Engineer: This site on a Trm112 family protein from Thermoprotei mixes aromatic and aliphatic side chains with charged ones, so a nanobody has to cover greasy surface without stranding charges away from water.

The target sequence: MMRYWGVDFIRCVECKHHPLQLVVIETEEQDVDTTGLEFPICRNYCAYLNKPVVKGEQYPCDKCLRVGIKTGVLYCPSCGRWYPIKNGIVYLLPDKKRKAESDLKFLETYRDKLPSHVVYEGKPFNLSKTSGG

The starting nanobody: DVQLVESGGGLVQAGGSLRLSCAASGFTISNDFLYWGRQAPGKGREWVSGIVTRSGGLAYAKSVKGRFTISRDNAKNTLYLQMNNLKPEDTALYYCARYDLTIGFLEYWGQGTQVTVSS

In silico complex, binder last:
Amino acid sequence: MMRYWGVDFIRCVECKHHPLQLVVIETEEQDVDTTGLEFPICRNYCAYLNKPVVKGEQYPCDKCLRVGIKTGVLYCPSCGRWYPIKNGIVYLLPDKKRKAESDLKFLETYRDKLPSHVVYEGKPFNLSKTSGG
Amino acid sequence: DVQLVESGGGLVQAGGSLRLSCAASGFTISNDFLYWGRQAPGKGREWVSGIVTRSGGLAYAKSVKGRFTISRDNAKNTLYLQMNNLKPEDTALYYCARYDLTIGFLEYWGQGTQVTVSS
């Protein structure tokens, strides 16, 4: 099950940019005991608050650890690539292993819940017109 | 080839103990996130315990905290779950799982090991 803290470990497959931007569509809650953990649990980036980790600041890691991400997108602001999260699994595939049918179906299904730049300008596949190259 | 093999399950009386093992091959457990999950008959999968920080911080489901202890032996490439004070509601298929965040792939699960706690 994909978690917010997973973003701290993930880089764009193609351009290696970090952090990727997380778009959350569906979540699942789990009752996790965080007693005894040292917070923040992330080293560089807090995807739950969408900001860098700064020493001495507090972060809601107890709330973060209770959330599983079932459906969403990881978006690379550097190169424009996007990666789906389906059924709690992030699909970090290189372009050559992406399948247009699956990717376009995902975008069609969640179009109204995703930013327009992901849906219409995202790479390798998007819902914009194909004739403009 | 990534493989996870669970062992150590069995039938135990309530209040008893079991130690589960998850032997990993095809990757080094110190480089990835591992967790124990369970699935009781007719129920969805439940997250039980896992490694949740880069420094090896451990977390537990509230239902098992204080009774279960997760650990790993990097030299043996093995994840463990020590289960104490077992209750009938702990009866489930227990599996270990790997979440590799660096490649575009599905989670890996082992086949699981059955734990049955009689009252």

Analyst: Every structure and binding effect here is computed, not measured. Numbering runs sequentially along each chain, not by an antibody scheme, and residues are the nanobody's unless marked as the target's. Each trial alters the template, meaning the best design so far.

Engineer: The first trial makes Y99S and F105V in CDR3. Y99 grazes target M1 and V90, and F105 grazes target V90 and L92. Is that bad news for binding?

Analyst: Yes, predicted binding suffers. The variant has no reliable pose, so its contacts are unknown. Losing two rings may leave hydrophobic surface uncovered.

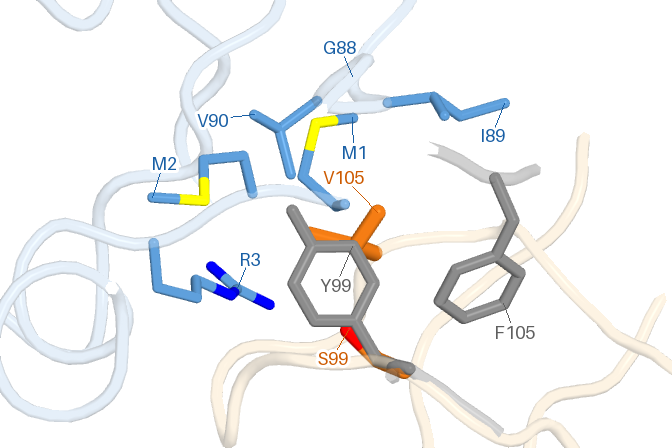
Y99S and F105V near target M1, M2 and V90, with old side chains gray, new ones orange and target residues blue. These views use one predicted model apiece and draw its polar contacts as dashes; the text counts only contacts that most of the models share.

Engineer: Next come G57F and E107Y. G57 in CDR2 brushes target L37, and E107 in CDR3 hydrogen-bonds to the backbone of target M1. Does the variant gain or lose affinity?

Analyst: It loses predicted affinity, and its placement is uncertain. A ring may not fit where glycine sits, or tyrosine may forfeit the hydrogen bond.

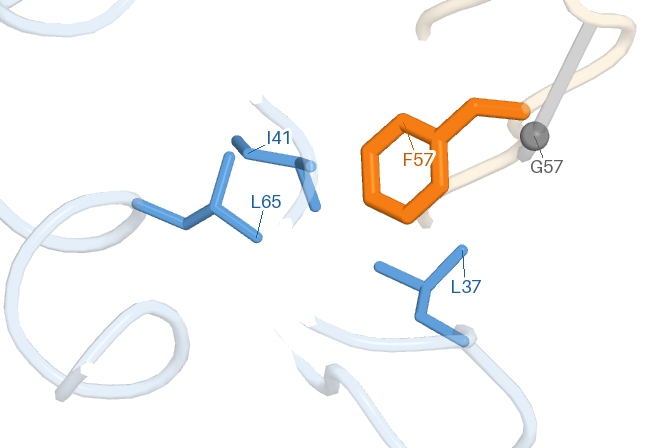
G57F with target L37, I41 and L65.

Engineer: V52 in CDR2 rests against target L37 and L65, while Y99 skims target M1 and V90. Would V52D with Y99L be expected to raise or lower binding?

Analyst: Lower it, most likely. No dependable pose emerges. Burying a carboxylate between leucines is plausibly costly, though Y99L may contribute.

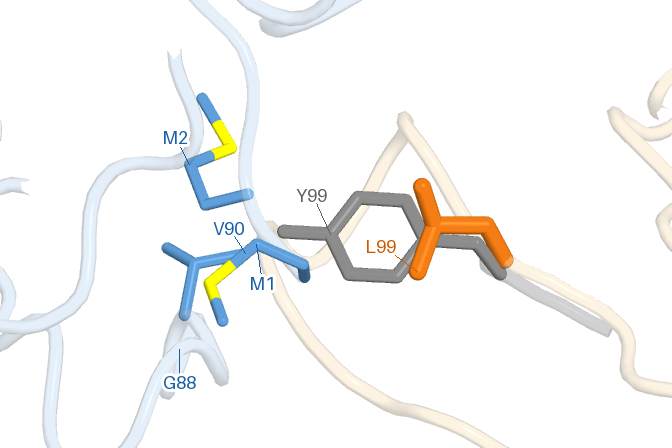
Y99L with target M1, M2 and V90.

Engineer: F33 in CDR1 lies against target W5 and F9, and L101 in CDR3 meets that same F9. Briefly: F33V plus L101V, and binding?

Analyst: They impair it in the prediction, leaving the pose unresolved. Valines may be too short to reach these rings on the target's helix.

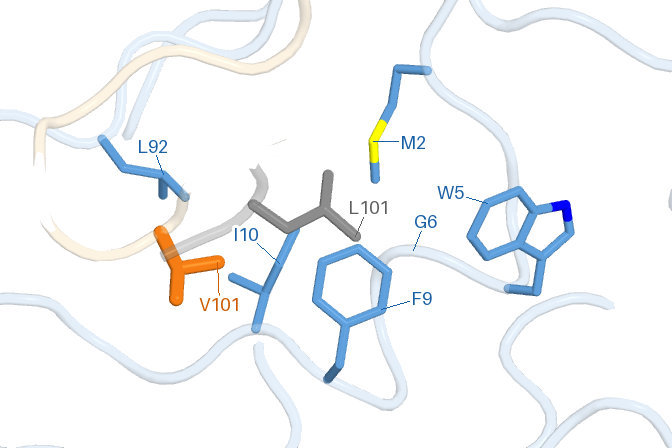
L101V with target W5, F9 and I10.

Engineer: V52R and L101S change the residues touching target L37 and L65, and target F9, respectively. Does binding suffer?

Analyst: Yes, predicted binding suffers badly, and no contacts can be trusted. Both replacements put polar groups at hydrophobic contacts, probably with little to repay the loss of water.

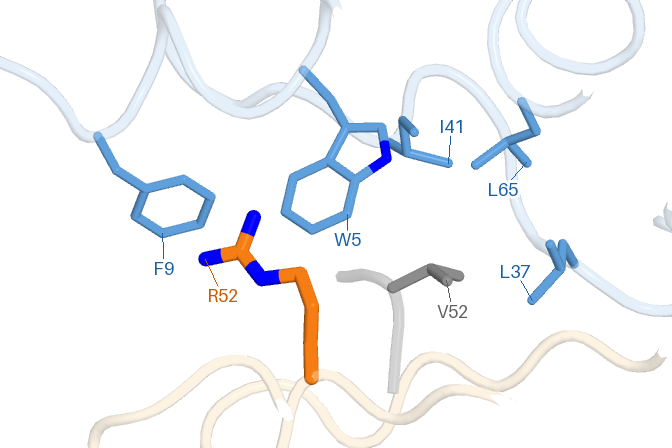
V52R with target W5, L37 and L65.

Engineer: V52Y changes the same valine beside target L37 and L65, and I103L alters a CDR3 residue just reaching target L92. Is affinity gained or lost?

Analyst: Computed affinity is lost, with no clear pose. Tyrosine may be too bulky for the valine's space, but the effect of I103L can't be separated out.

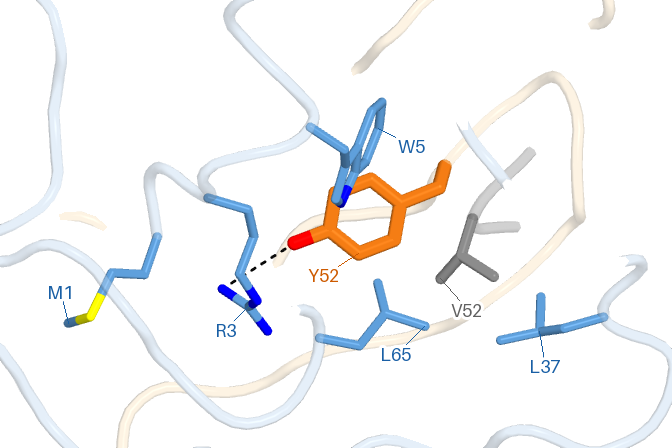
V52Y with target W5, L37 and L65.

Engineer: Now V52S, at the contact with target L37 and L65, joins Y99M, at the light contact with target M1 and V90. Should binding rise or fall?

Analyst: It is expected to fall sharply. The pose is uncertain, but small, polar serine would cover leucines poorly, and methionine lacks tyrosine's ring and hydroxyl.

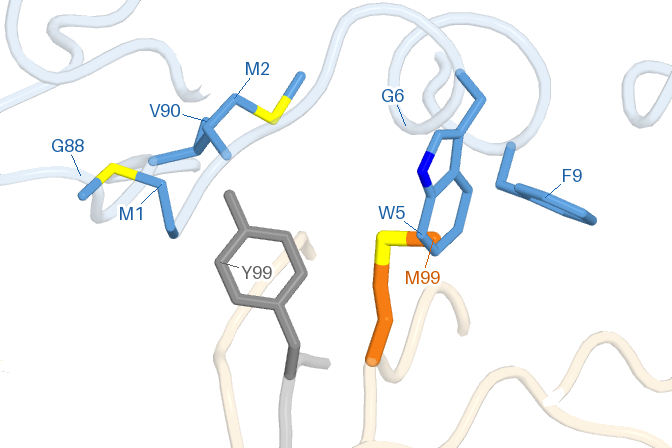
Y99M with target M1, W5 and V90.

Engineer: F33 touches target W5 and F9, and L58 in CDR2 grazes target L37. What do F33I and L58I do to binding?

Analyst: They greatly impair modelled binding, and no firm pose results. Both positions stay hydrophobic, which suggests that shape matters as well as greasiness.

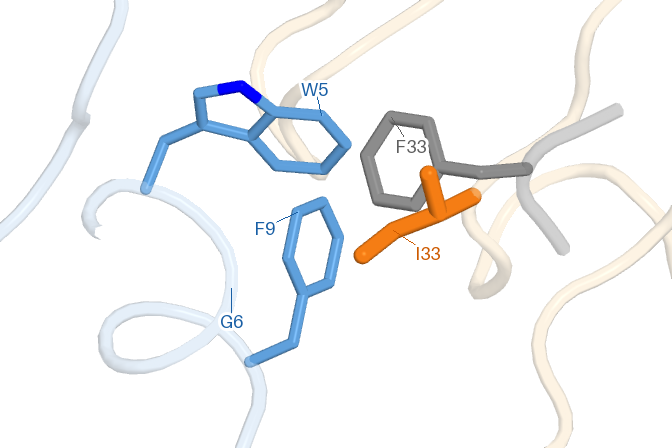
F33I with target W5, G6 and F9.

Engineer: R54 in CDR2 leans on target F9 and R43, close to the latter's like charge. E107 bonds to the backbone of target M1. Are R54I and E107V bad news?

Analyst: Yes, predicted binding drops steeply, without a credible pose. Any relief from repulsion seems outweighed by losing arginine's reach, glutamate's hydrogen bond, or both.

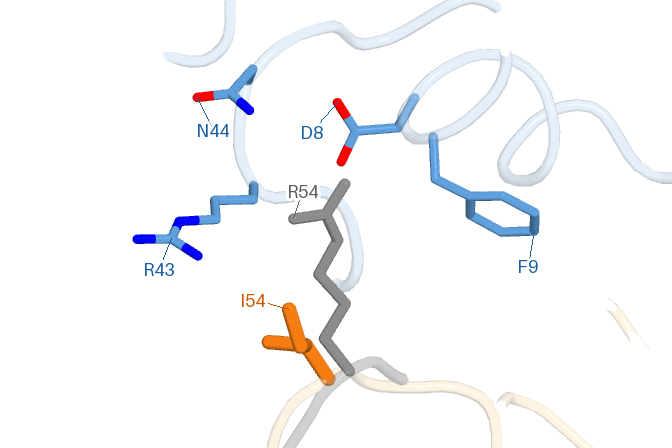
R54I with target D8, F9 and R43.

Engineer: R54W and L101Y put rings at two positions touching target F9, with R54 also against target R43. Does this variant gain or lose affinity?

Analyst: It loses a great deal of predicted affinity and can't be placed reliably. Larger rings may crowd target F9 instead of stacking on it.

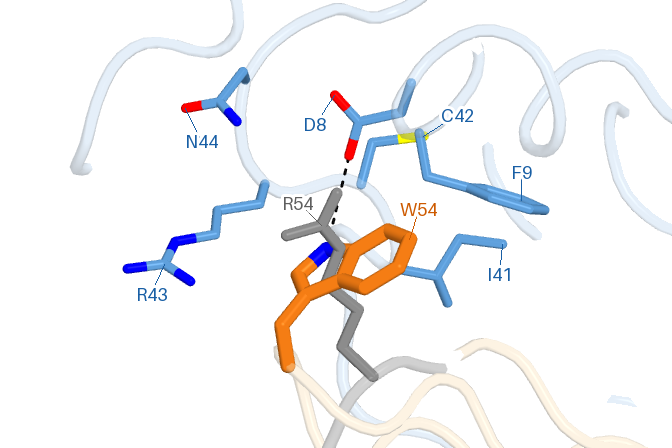
R54W with target D8, F9 and R43.

Engineer: A59 in CDR2 lightly touches target V32, D33 and L37, as Y99 does target M1 and V90. Would A59H with Y99I raise or lower binding?

Analyst: Lower it greatly, the prediction says, with the pose undetermined. Histidine may crowd the target loop, and isoleucine may fill the tyrosine's space poorly.

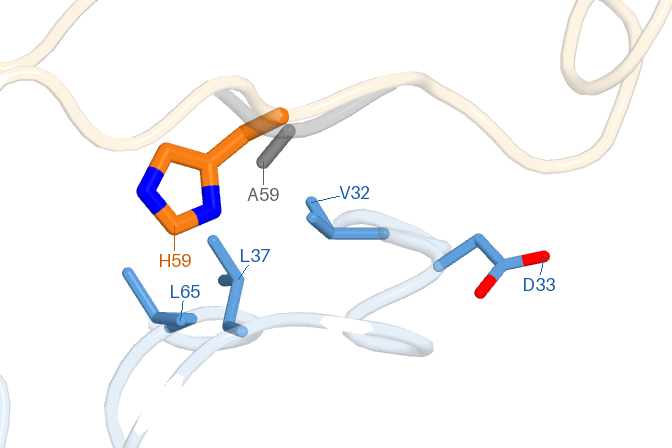
A59H with target V32, D33 and L37.

Engineer: A59Y changes that alanine by target V32, D33 and L37, and L101M changes the leucine on target F9. Their effect on binding?

Analyst: A large predicted loss, again with no trustworthy contacts. Both bulky replacements of A59 are consistent with limited room there, though neither comes alone.

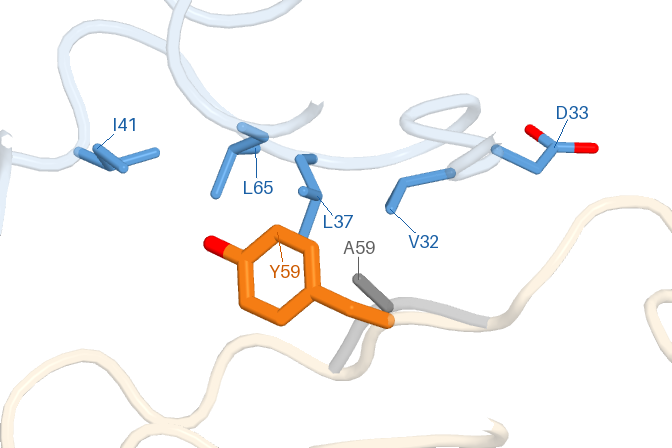
A59Y with target V32, D33 and L37.

Engineer: S55 in CDR2 has no lasting target contact, and L101 sits on target F9. Are S55D and L101I bad news for binding?

Analyst: No, good news: predicted binding rises greatly, and both enter the template. I101 still meets target F9, D55 has no steady partner, and framework K65 gains a salt bridge with target D33. Isoleucine's more restricted side chain may steady CDR3, but the contacts don't show which replacement is responsible.

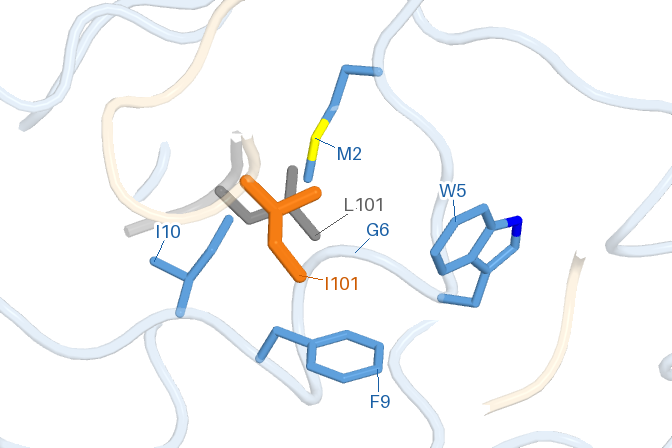
L101I with target W5, F9 and I10.

Engineer: In this template, T53 in CDR2 touches target I41, and I101 touches target F9. Do T53V and I101F gain or lose affinity?

Analyst: They lose predicted affinity, so the template stands. V53 keeps target I41, while F101 spreads across target G6, F9 and I10. These contacts don't explain the loss. The ring may strain the loop, or threonine's hydroxyl may matter.

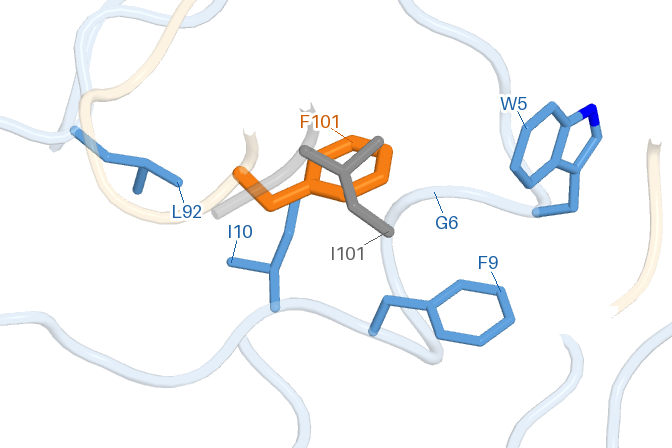
I101F with target G6, F9 and I10.

Engineer: R54 now forms a salt bridge with target D8 besides touching target F9 and R43, and L58 brushes target L37. Would R54I with L58T raise or lower binding?

Analyst: Lower it by a wide margin, as modelled, with no settled pose. Isoleucine cannot make that salt bridge, a likely cost, although L58T may add to it.

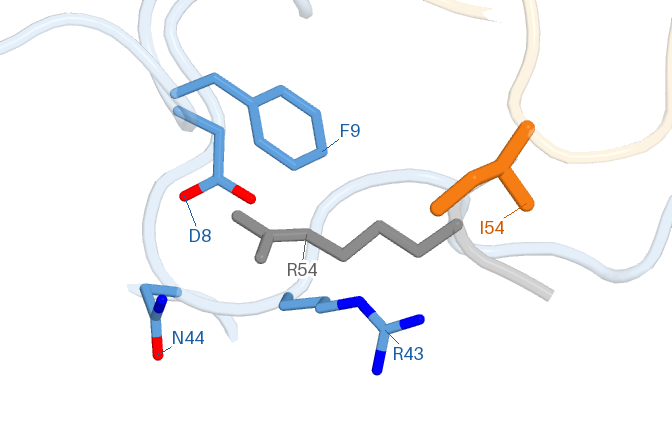
R54I with target D8, F9 and R43.

Engineer: Neither L34 in CDR1 nor L106 in CDR3 touches the target steadily. Briefly: L34M plus L106M, and binding?

Analyst: They greatly improve predicted binding, and both join the template. Neither methionine makes a steady target contact, so direct contacts offer no explanation. Packing within the nanobody may support the loops better.

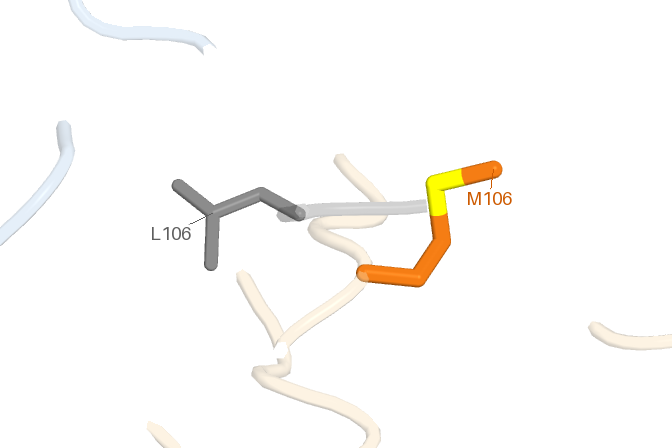
L106M, with no target residue near enough to be drawn.

Engineer: R54I replaces the arginine on target D8, F9 and R43, while I101L restores leucine at the contact with target F9. Does binding suffer?

Analyst: Yes, computed binding suffers heavily, and the pose is unreliable. Every pairing containing R54I fares far worse, which points to the arginine, though this one also undoes half of an earlier favorable pair.

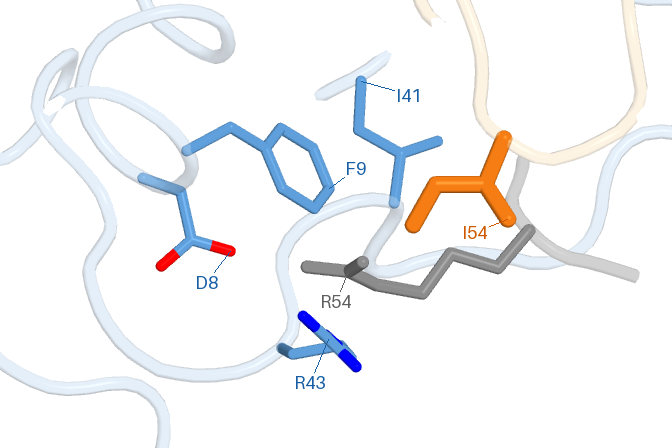
R54I with target D8, F9, I41 and R43.

Engineer: T53 rests on target I41, and F105 now nestles against target M2, W5, G6, F9 and I10. With T53H and F105N, is affinity gained or lost?

Analyst: Much predicted affinity is lost, so neither is kept. The pose shifts: H53 hydrogen-bonds to target D8, R54 loses its salt bridge there, and N105 has no steady contact. Y99 gives up a hydrogen bond to the backbone of target M1 and settles against target M2. Removing the ring probably uncovers a hydrophobic patch, and histidine may compete with arginine.

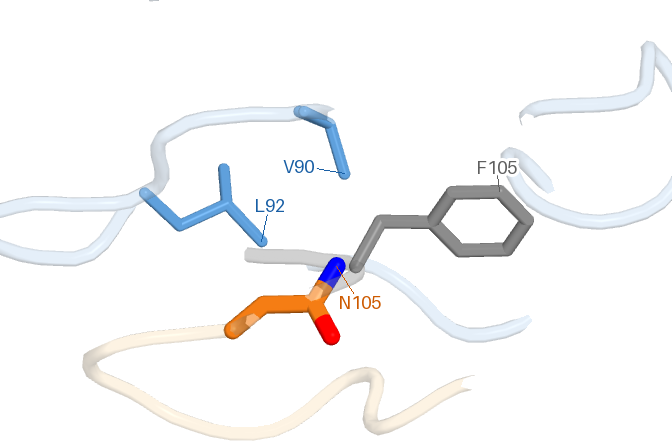
F105N with target V90 and L92.

Engineer: Which design ranks best overall?

Analyst: The one carrying L34M, S55D, L101I and L106M. Its predicted binding is far better than the start's, and its interface is modelled with confidence.

Its sequence: DVQLVESGGGLVQAGGSLRLSCAASGFTISNDFMYWGRQAPGKGREWVSGIVTRDGGLAYAKSVKGRFTISRDNAKNTLYLQMNNLKPEDTALYYCARYDITIGFMEYWGQGTQVTVSS

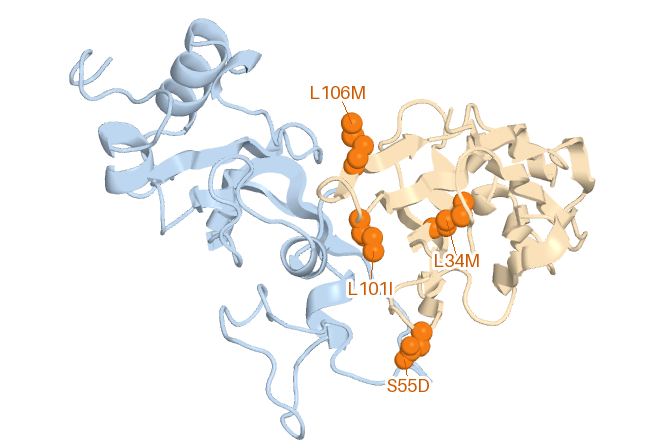
The final complex, with the target pale blue, the nanobody pale orange and side chains differing from the start as orange spheres.

Engineer: So what does this target want from a binder?

Analyst: The predictions favor well-fitted hydrophobic cover around target W5 and F9, with rings at F33, Y99 and F105 and a branched side chain at I101. Compact V52 suits target L37 and L65, with T53 against target I41. Framework W47 and W109 cover target V32 and I89.

Polar contacts border that surface. R54 and K65 form salt bridges with target D8 and D33, Y99 and E107 hydrogen-bond to the backbone of target M1, and Y60 and K62 pair backbones with target D33 and D31. D55, M34 and M106 are worth keeping despite making no steady contact.

Because replacements come in pairs, advice on any one position is an inference. With that limit, the predictions favor keeping the rings and R54, and avoiding charge, polarity or bulk at V52, large side chains at G57 and A59, and an aromatic at I101.